Biochemist: The target is a PIN family toxin from a Thermoactinomycetaceae toxin-antitoxin system: MYLSAVVFSPSIKEMIHFILKKPEMTVILTDYILEEVERNMETKWPHKMEKWRDLRMLLFDSEHEYADIDDLKRMDLSSAPIIRDPKDQPVVYFGLLTQPDILITGDKDFQDDHIKEALPVMKPAEFRIKYMG

The starting antibody Fv, numbered sequentially along each chain, is: VH: DVQLQESGPSLVKPSQTLSLTCSVTGDSVSSNSWSWIRKFPGNRLEYMGYVNYEGGAKYNPSLKSRISITRDTSKNQYYLDLNSVTTEDTATYYCANYKFDYWGQGTLVTVSA VL: DIVLTQSPATLSVTPGNSVSLSCRASQSVGNSLHWYQQKSHESPRLLIKYSKILESGIPSRFSGSGSGTDFTLSINSVETEDFGMYFCQQQRHRPITFGGGTKLEIK

The two are predicted to dock like this:
Amino acid sequence: MYLSAVVFSPSIKEMIHFILKKPEMTVILTDYILEEVERNMETKWPHKMEKWRDLRMLLFDSEHEYADIDDLKRMDLSSAPIIRDPKDQPVVYFGLLTQPDILITGDKDFQDDHIKEALPVMKPAEFRIKYMG
Amino acid sequence: DVQLQESGPSLVKPSQTLSLTCSVTGDSVSSNSWSWIRKFPGNRLEYMGYVNYEGGAKYNPSLKSRISITRDTSKNQYYLDLNSVTTEDTATYYCANYKFDYWGQGTLVTVSA
Amino acid sequence: DIVLTQSPATLSVTPGNSVSLSCRASQSVGNSLHWYQQKSHESPRLLIKYSKILESGIPSRFSGSGSGTDFTLSINSVETEDFGMYFCQQQRHRPITFGGGTKLEIK
């Protein structure tokens, strides 16, 4: 059984390492998500930036699916759910575009019912219990 | 504006190594991941593999024992080596970026005795 | 490997008529299915990403639909410049694979 995941959390290093080692799992990457995670890391945990750069290199060393911001410009977004933080709205759009099996995030705004109805949101802790455990 | 151009021999004998060069202009070869794709007679396309930002490579498992993809950042080029070729390796070879939105013109390589 | 089966292998059409090209995946690829056009003596040209998203500069007579395993490329009112090969490609499962192609030719 194949599993595809979008990951939107700076605290998921162990989870990304796990996903990348499983041949039946695929990580979907976007430059926007990686830059947003990096920006949050620089603000909240600047002392961990070396470890973040190591993780980025691991992601680029792996075979992965990717999508970028240009893919969204031509998408019909009129029916997409609106998330409260506008910086997270492109993550919603990437989820709709790529249709992953799981969107892994600890962000509480993604737990709103209208978001969960449109996207297969899973908290990092739930992923650890279900797949890593 | 990114441009890719393949170069190399058009004829290779069976059992030899097919070696191709892709010259990249408009971008640094270290700033992207770069792929090789081939198109067989009869129009079947096969993804061969890529070299990433750090010079690491990943290959289609069907070619893993025979293929090497490398790069030279000082020349802004990346390369395909395919060992122990047979007539079944006759194809048009394309270089492309990993997203496949930039392609080279293609180069036909015939494997014939 | 994910096998992409395109049908028909050859499609003959009079310009002005509309056509649909099929691509079926051996396993679900979600929306991660892309379409390319290749004319004689040219490299492949990306037409559509993620089943439905037209690339910049691609005429609006091209459209795509489907998800999972069944995908369609549609061309409304085929023009003479549209004749050539059409390939689908999936990116969801390793390795990346292409369909066998549909040749669109003048009737």

Structural biologist: Every structure and binding effect here is a computed prediction rather than a measurement.

Biochemist: Light Ser32 hydrogen-bonds to the target's Glu65. Does glutamate in its place make a better binder?

Structural biologist: No, a far poorer one is predicted, with no reliable pose. Facing Glu65 with another negative charge probably causes repulsion.

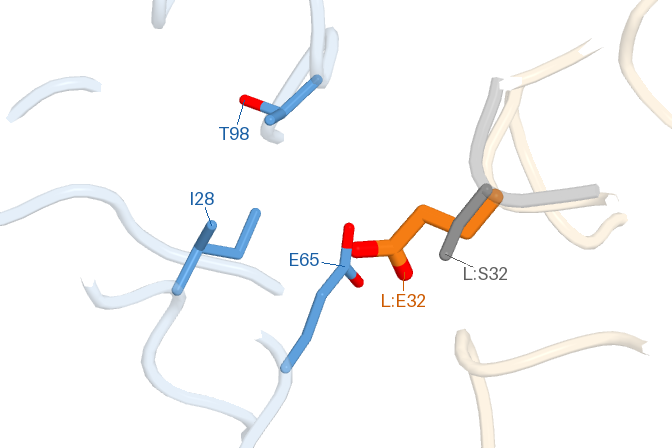
Glutamate in place of light Ser32, overlaid on the earlier pose near target Glu65, with the old side chain gray, the new orange and target residues blue. Throughout, dashed lines are the polar contacts of just the one model drawn; the text counts only contacts that most of the models share.

Biochemist: Do tyrosine in place of light Glu55 and serine in place of light Arg92 help or hinder? Glu55 lies near the target's Asp71; Arg92 salt-bridges target Glu65 and hydrogen-bonds to Ser4 and the Thr98 and Gln99 backbone.

Structural biologist: They hinder greatly, by prediction. Tyr55 finds no lasting partner and Ser92 only grazes the target. Losing arginine's reach and charge may outweigh any relief from repulsion.

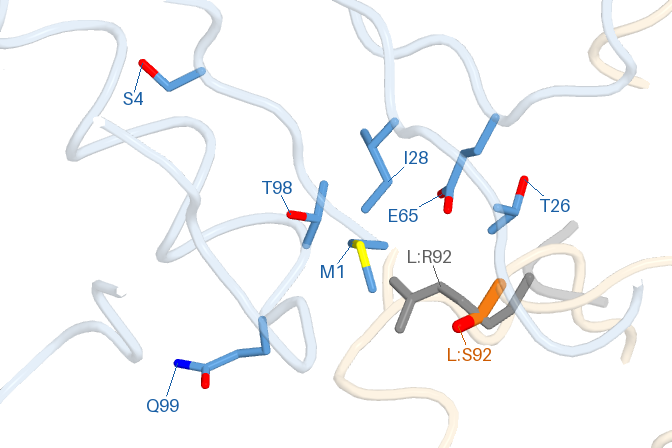
Serine in place of light Arg92, near target Ser4, Glu65 and Thr98.

Biochemist: Is the binder less sticky with asparagine in place of that light Arg92 and lysine in place of heavy Tyr53, which rests on target Phe60?

Structural biologist: Yes, far less in the prediction, and no dependable pose emerges. Suspicion falls on Arg92 again, though neither replacement is isolated.

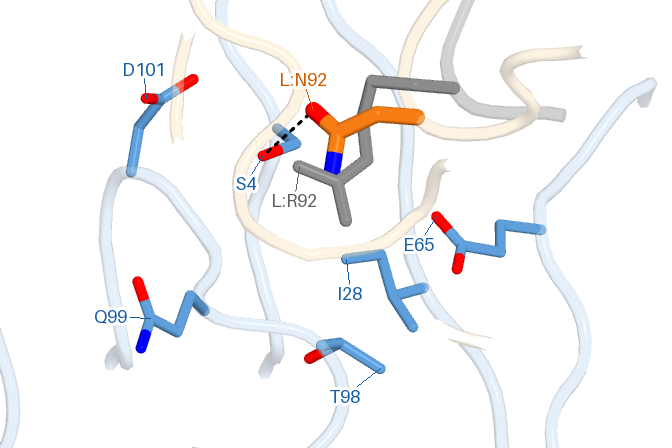
Asparagine in place of light Arg92, near target Glu65, Thr98 and Gln99.

Biochemist: Do aspartate in place of light Gln27 and valine in place of light Tyr50 improve binding? Gln27 brushes target Tyr2. Tyr50 hydrogen-bonds to target Glu65 and the Tyr66 backbone, and lies against Ala67, Leu97 and Thr98.

Structural biologist: No, predicted binding is poorer. Asp27 settles against Tyr2, but Val50 only skims Asp71 and Leu97, probably lacking the ring's reach.

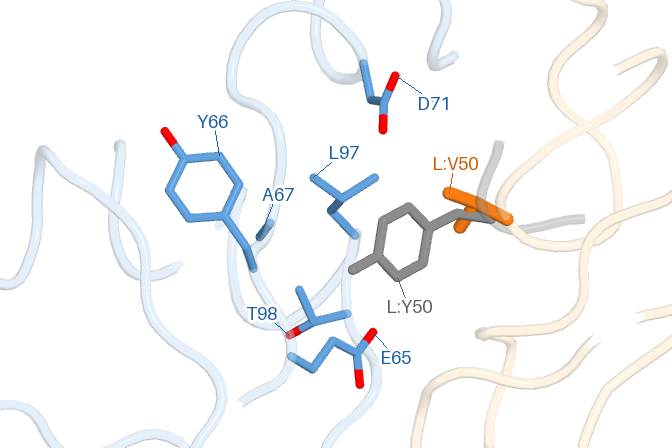
Valine in place of light Tyr50, near target Glu65, Asp71 and Leu97.

Biochemist: What is your verdict on aspartate in place of light Lys49, which salt-bridges target Asp71, with arginine in place of light Gln91, which touches target Glu65?

Structural biologist: Neither help nor hindrance is predicted. Asp49 puts like charge beside Asp71, and Arg91 hardly reaches Glu65. These contacts don't explain the tie.

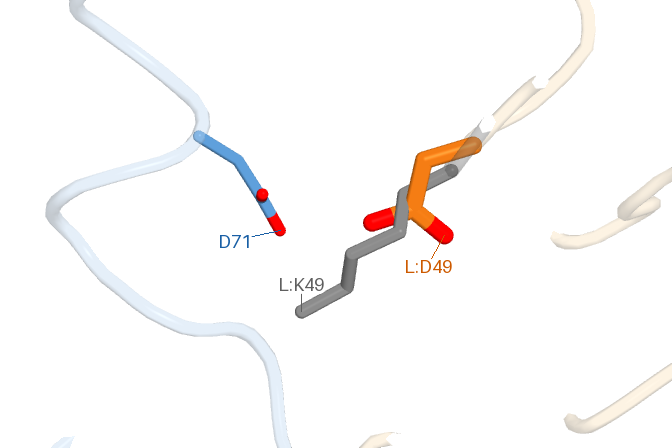
Aspartate in place of light Lys49, beside target Asp71.

Biochemist: Does stickiness drop with proline in place of light Tyr50 and phenylalanine in place of light Leu54, whose backbone bonds to target Arg74?

Structural biologist: Yes, sharply in the model, leaving no credible pose. Proline removes tyrosine's ring and hydroxyl and may distort the CDR-L2 loop.

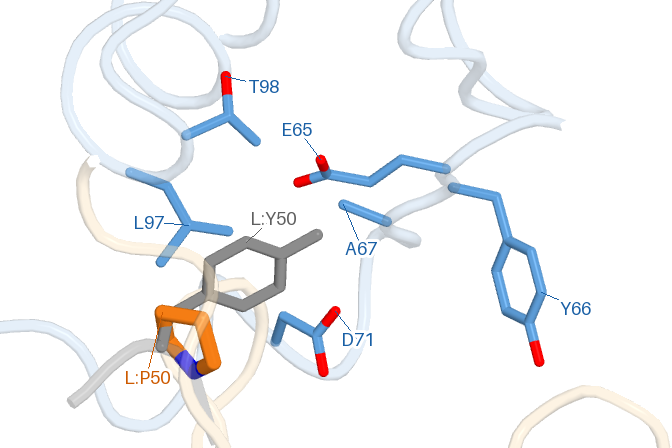
Proline in place of light Tyr50, overlaid on the earlier pose near target Glu65 and Leu97.

Biochemist: Is the binder better with glycine in place of light Tyr50 and tyrosine in place of light Ile53, which lies against target Arg74 and Met75?

Structural biologist: No, it is predicted to be far poorer, without a settled pose. A ring at 53 apparently cannot compensate for the one removed.

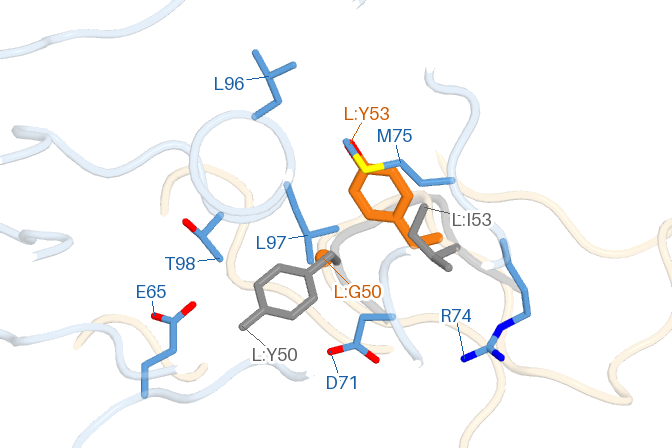
Tyrosine in place of light Ile53 and glycine in place of light Tyr50, overlaid on the earlier pose near target Arg74, Met75 and Leu97.

Biochemist: And leucine alone in place of light Tyr50: help or hindrance?

Structural biologist: A large predicted hindrance. Leucine keeps contact with target Leu97 but loses the hydrogen bonds, suggesting that hydrophobic bulk is not enough.

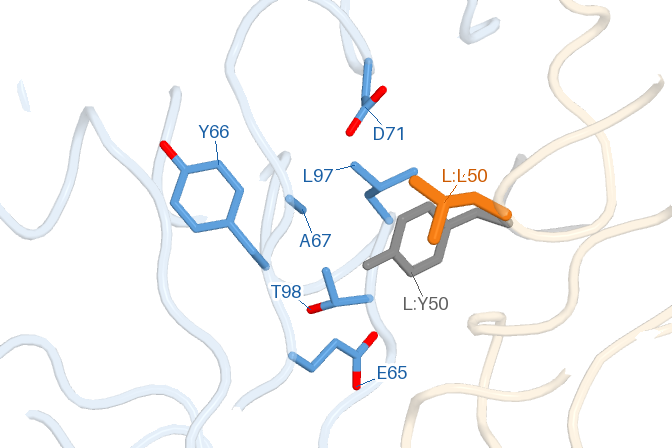
Leucine in place of light Tyr50, near target Glu65 and Leu97.

Biochemist: Is it less sticky with glutamine in place of light Tyr50 and glycine in place of heavy Phe100, which has no stable target contact?

Structural biologist: Yes, less sticky by prediction. Gln50 touches target Leu97 without restoring tyrosine's bonds, so polarity seems insufficient too. Gly100 stays out of contact but could alter CDR-H3.

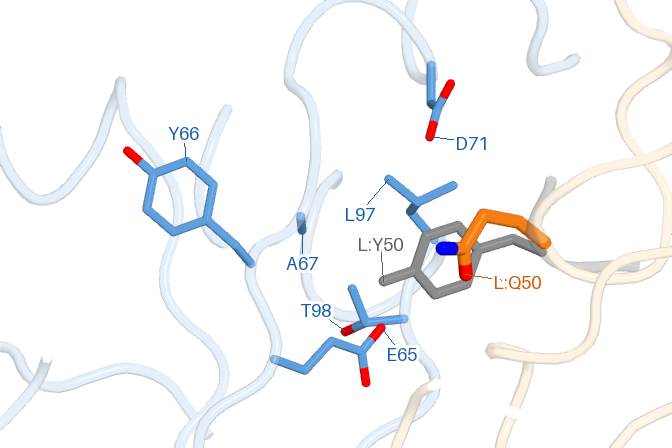
Glutamine in place of light Tyr50, near target Tyr66 and Leu97.

Biochemist: Light Arg94 rests against target Glu63. Does lysine in its place make a better binder?

Structural biologist: Yes, a better one is predicted, and it becomes the current lead. Lysine keeps that contact and bonds to the target's Met25 backbone, while the backbone of light Ile96 gains a bond to Glu63. The slimmer cation may let CDR-L3 seat more closely.

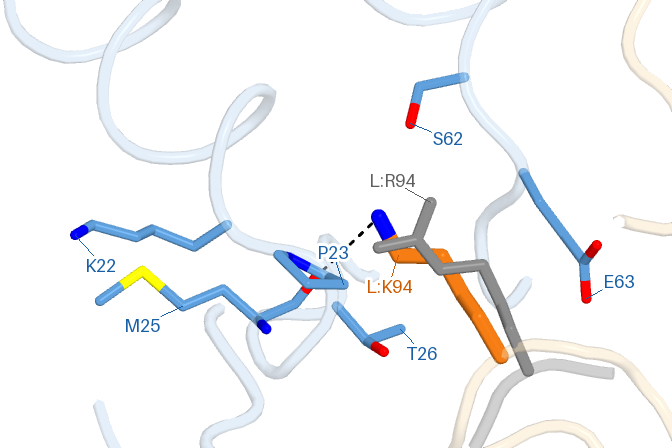
Lysine in place of light Arg94, near target Met25 and Glu63.

Biochemist: Do tyrosine in place of heavy Asn52 and arginine in place of light His93 help or hinder? Asn52 bonds to target Asp61 and the Phe60 backbone; His93 leans on target Tyr2.

Structural biologist: They help in the prediction, so both join Lys94 in the current lead. Tyr52 keeps the Asp61 bond. Arg93 salt-bridges target Glu63 and bonds to Thr26 and the Glu24 backbone. Matching that acidic patch is a plausible reason, though the credit cannot be divided.

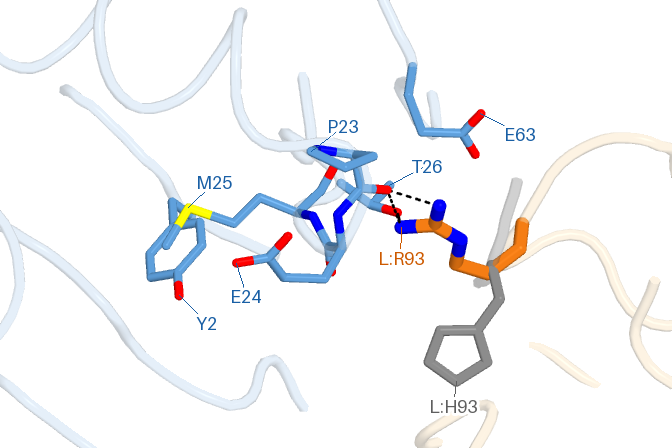
Arginine in place of light His93, near target Glu24, Thr26 and Glu63.

Biochemist: Light Asn31 now bonds to the backbone of target Leu96, Leu97 and Thr98. Is threonine in its place less sticky?

Structural biologist: Yes, predicted binding falls below the current lead's. Threonine bonds to Leu97 and Thr98 but misses Leu96, perhaps for want of the amide's reach.

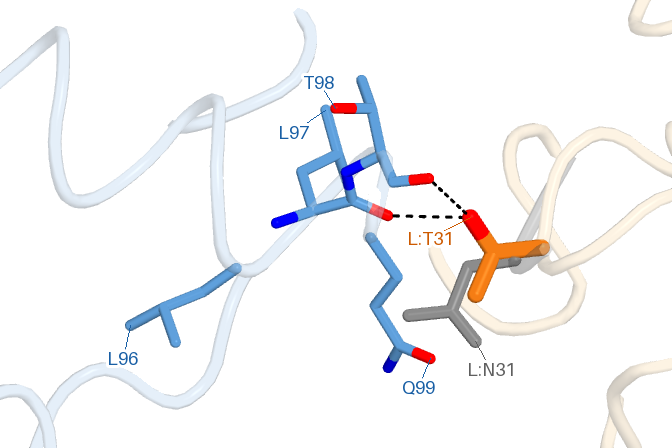
Threonine in place of light Asn31, near target Leu96, Leu97 and Thr98.

Biochemist: Is it better with leucine in place of light Asn31 and tyrosine in place of light Arg93, the partner of target Glu63?

Structural biologist: No, poorer as modelled. Leu31 touches target Leu97 and Gln99, but its side chain cannot hydrogen-bond. Tyr93 turns to target Tyr2, Leu3 and Ser4, giving up the salt bridge. Either loss could matter.

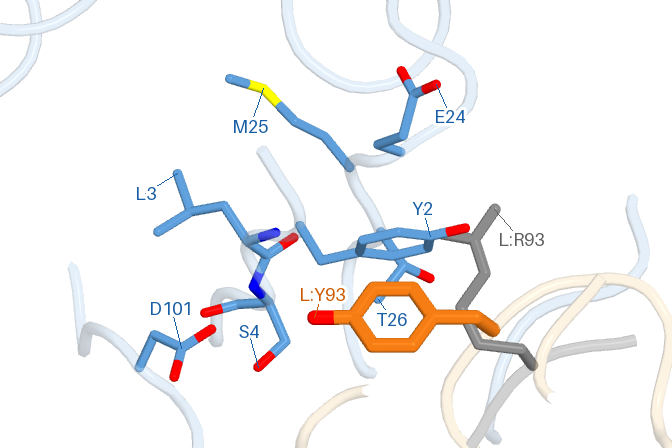
Tyrosine in place of light Arg93, near target Tyr2, Leu3 and Ser4.

Biochemist: What is the verdict on arginine in place of light Lys49 and isoleucine in place of light Arg92, which salt-bridge target Asp71 and Glu65 respectively?

Structural biologist: A predicted hindrance, and the pose moves. Arg49 keeps its bridge, while Ile92 lies against target Thr26, Ile28 and Glu65. Leaving Glu65 without that countercharge is a likely cost.

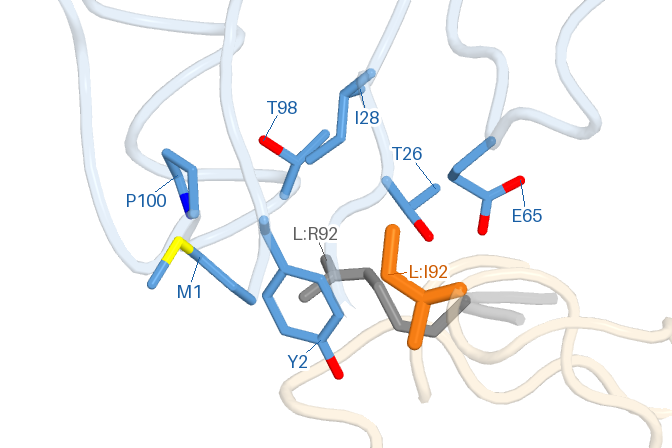
Isoleucine in place of light Arg92, near target Thr26, Ile28 and Glu65.

Biochemist: Heavy Tyr53 now hydrogen-bonds to target Arg56. Does tryptophan in its place reduce stickiness?

Structural biologist: No, it is predicted to be about equally sticky, so tyrosine stays. Tryptophan lies against Arg56 and Phe60, perhaps offsetting the lost bond.

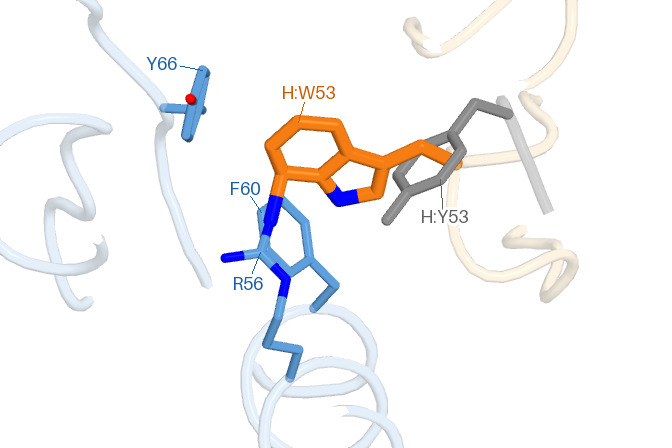
Tryptophan in place of heavy Tyr53, near target Arg56 and Phe60.

Biochemist: Heavy Lys58 salt-bridges target Asp61 and bonds to its backbone. Is asparagine in its place better?

Structural biologist: No, poorer by prediction. Asparagine holds no lasting contact, probably because it is shorter and uncharged.

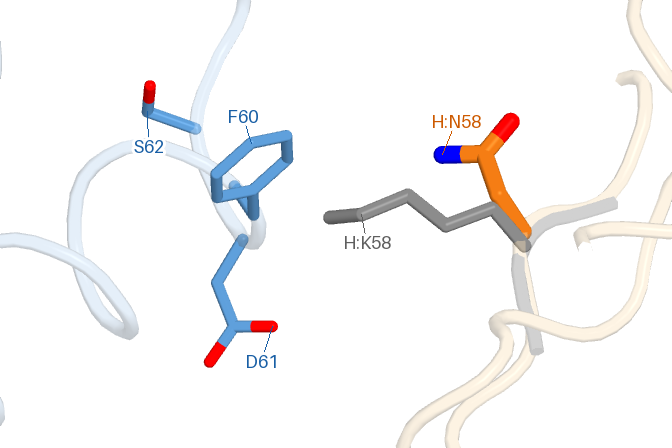
Asparagine in place of heavy Lys58, near target Asp61.

Biochemist: Do glutamate in place of heavy Tyr50 and threonine in place of light Tyr50 help or hinder? The heavy tyrosine grazes target His64; the light one now bonds to target Asp71 and covers Leu97.

Structural biologist: They hinder greatly in the prediction, with no trustworthy pose. Losing the light tyrosine could suffice, though adding acid near an acidic surface may contribute.

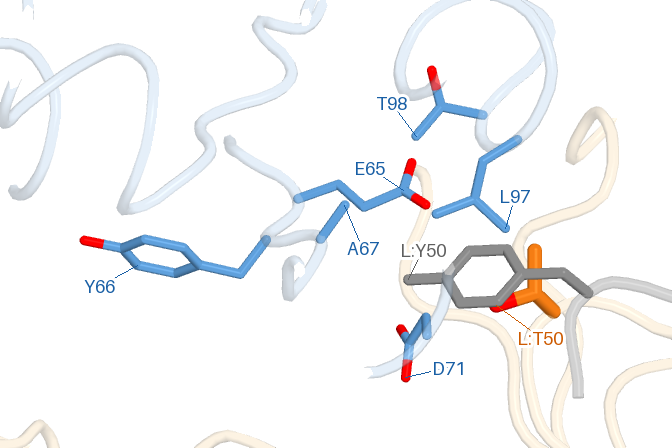
Threonine in place of light Tyr50, near target Asp71 and Leu97.

Biochemist: Which design is best overall, and what does this target want?

Structural biologist: The best carries heavy Tyr52, light Arg93 and light Lys94. It is predicted to bind far better than the start, with a confidently modelled interface: VH: DVQLQESGPSLVKPSQTLSLTCSVTGDSVSSNSWSWIRKFPGNRLEYMGYVYYEGGAKYNPSLKSRISITRDTSKNQYYLDLNSVTTEDTATYYCANYKFDYWGQGTLVTVSA VL: DIVLTQSPATLSVTPGNSVSLSCRASQSVGNSLHWYQQKSHESPRLLIKYSKILESGIPSRFSGSGSGTDFTLSINSVETEDFGMYFCQQQRRKPITFGGGTKLEIK

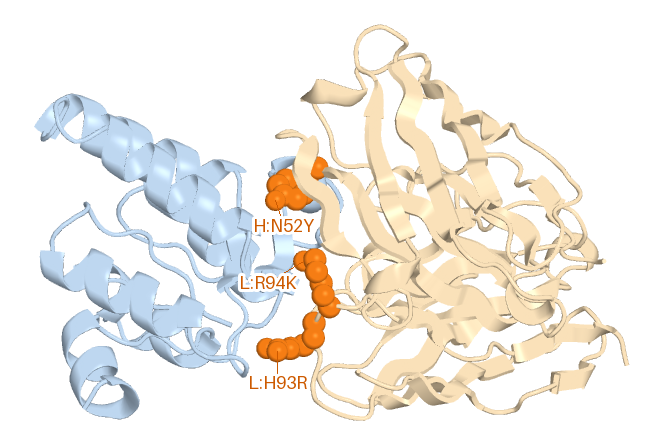
The final complex, with the target pale blue, the binder pale orange and side chains differing from the start as orange spheres.

Structural biologist: The predictions favor long, positive side chains along the target's acidic stretch: heavy Lys58 at Asp61, light Arg93 and Lys94 around Glu63, and light Arg92 at Glu65. Heavy Lys99 meets target Asp68 and Asp71, though no variant tests it.

They also favor tyrosine at light 50, offering a ring to target Leu97 and a hydrogen bond nearby, and asparagine at light 31 for the target backbone around Leu96. Heavy 53 accepts tyrosine or tryptophan, and light Lys49 appears dispensable, at least alongside Arg91. They argue against an acid at light 32 facing target Glu65, against losing the charge at heavy 58 or, less certainly, light 92, and against every substitute tried for light Tyr50.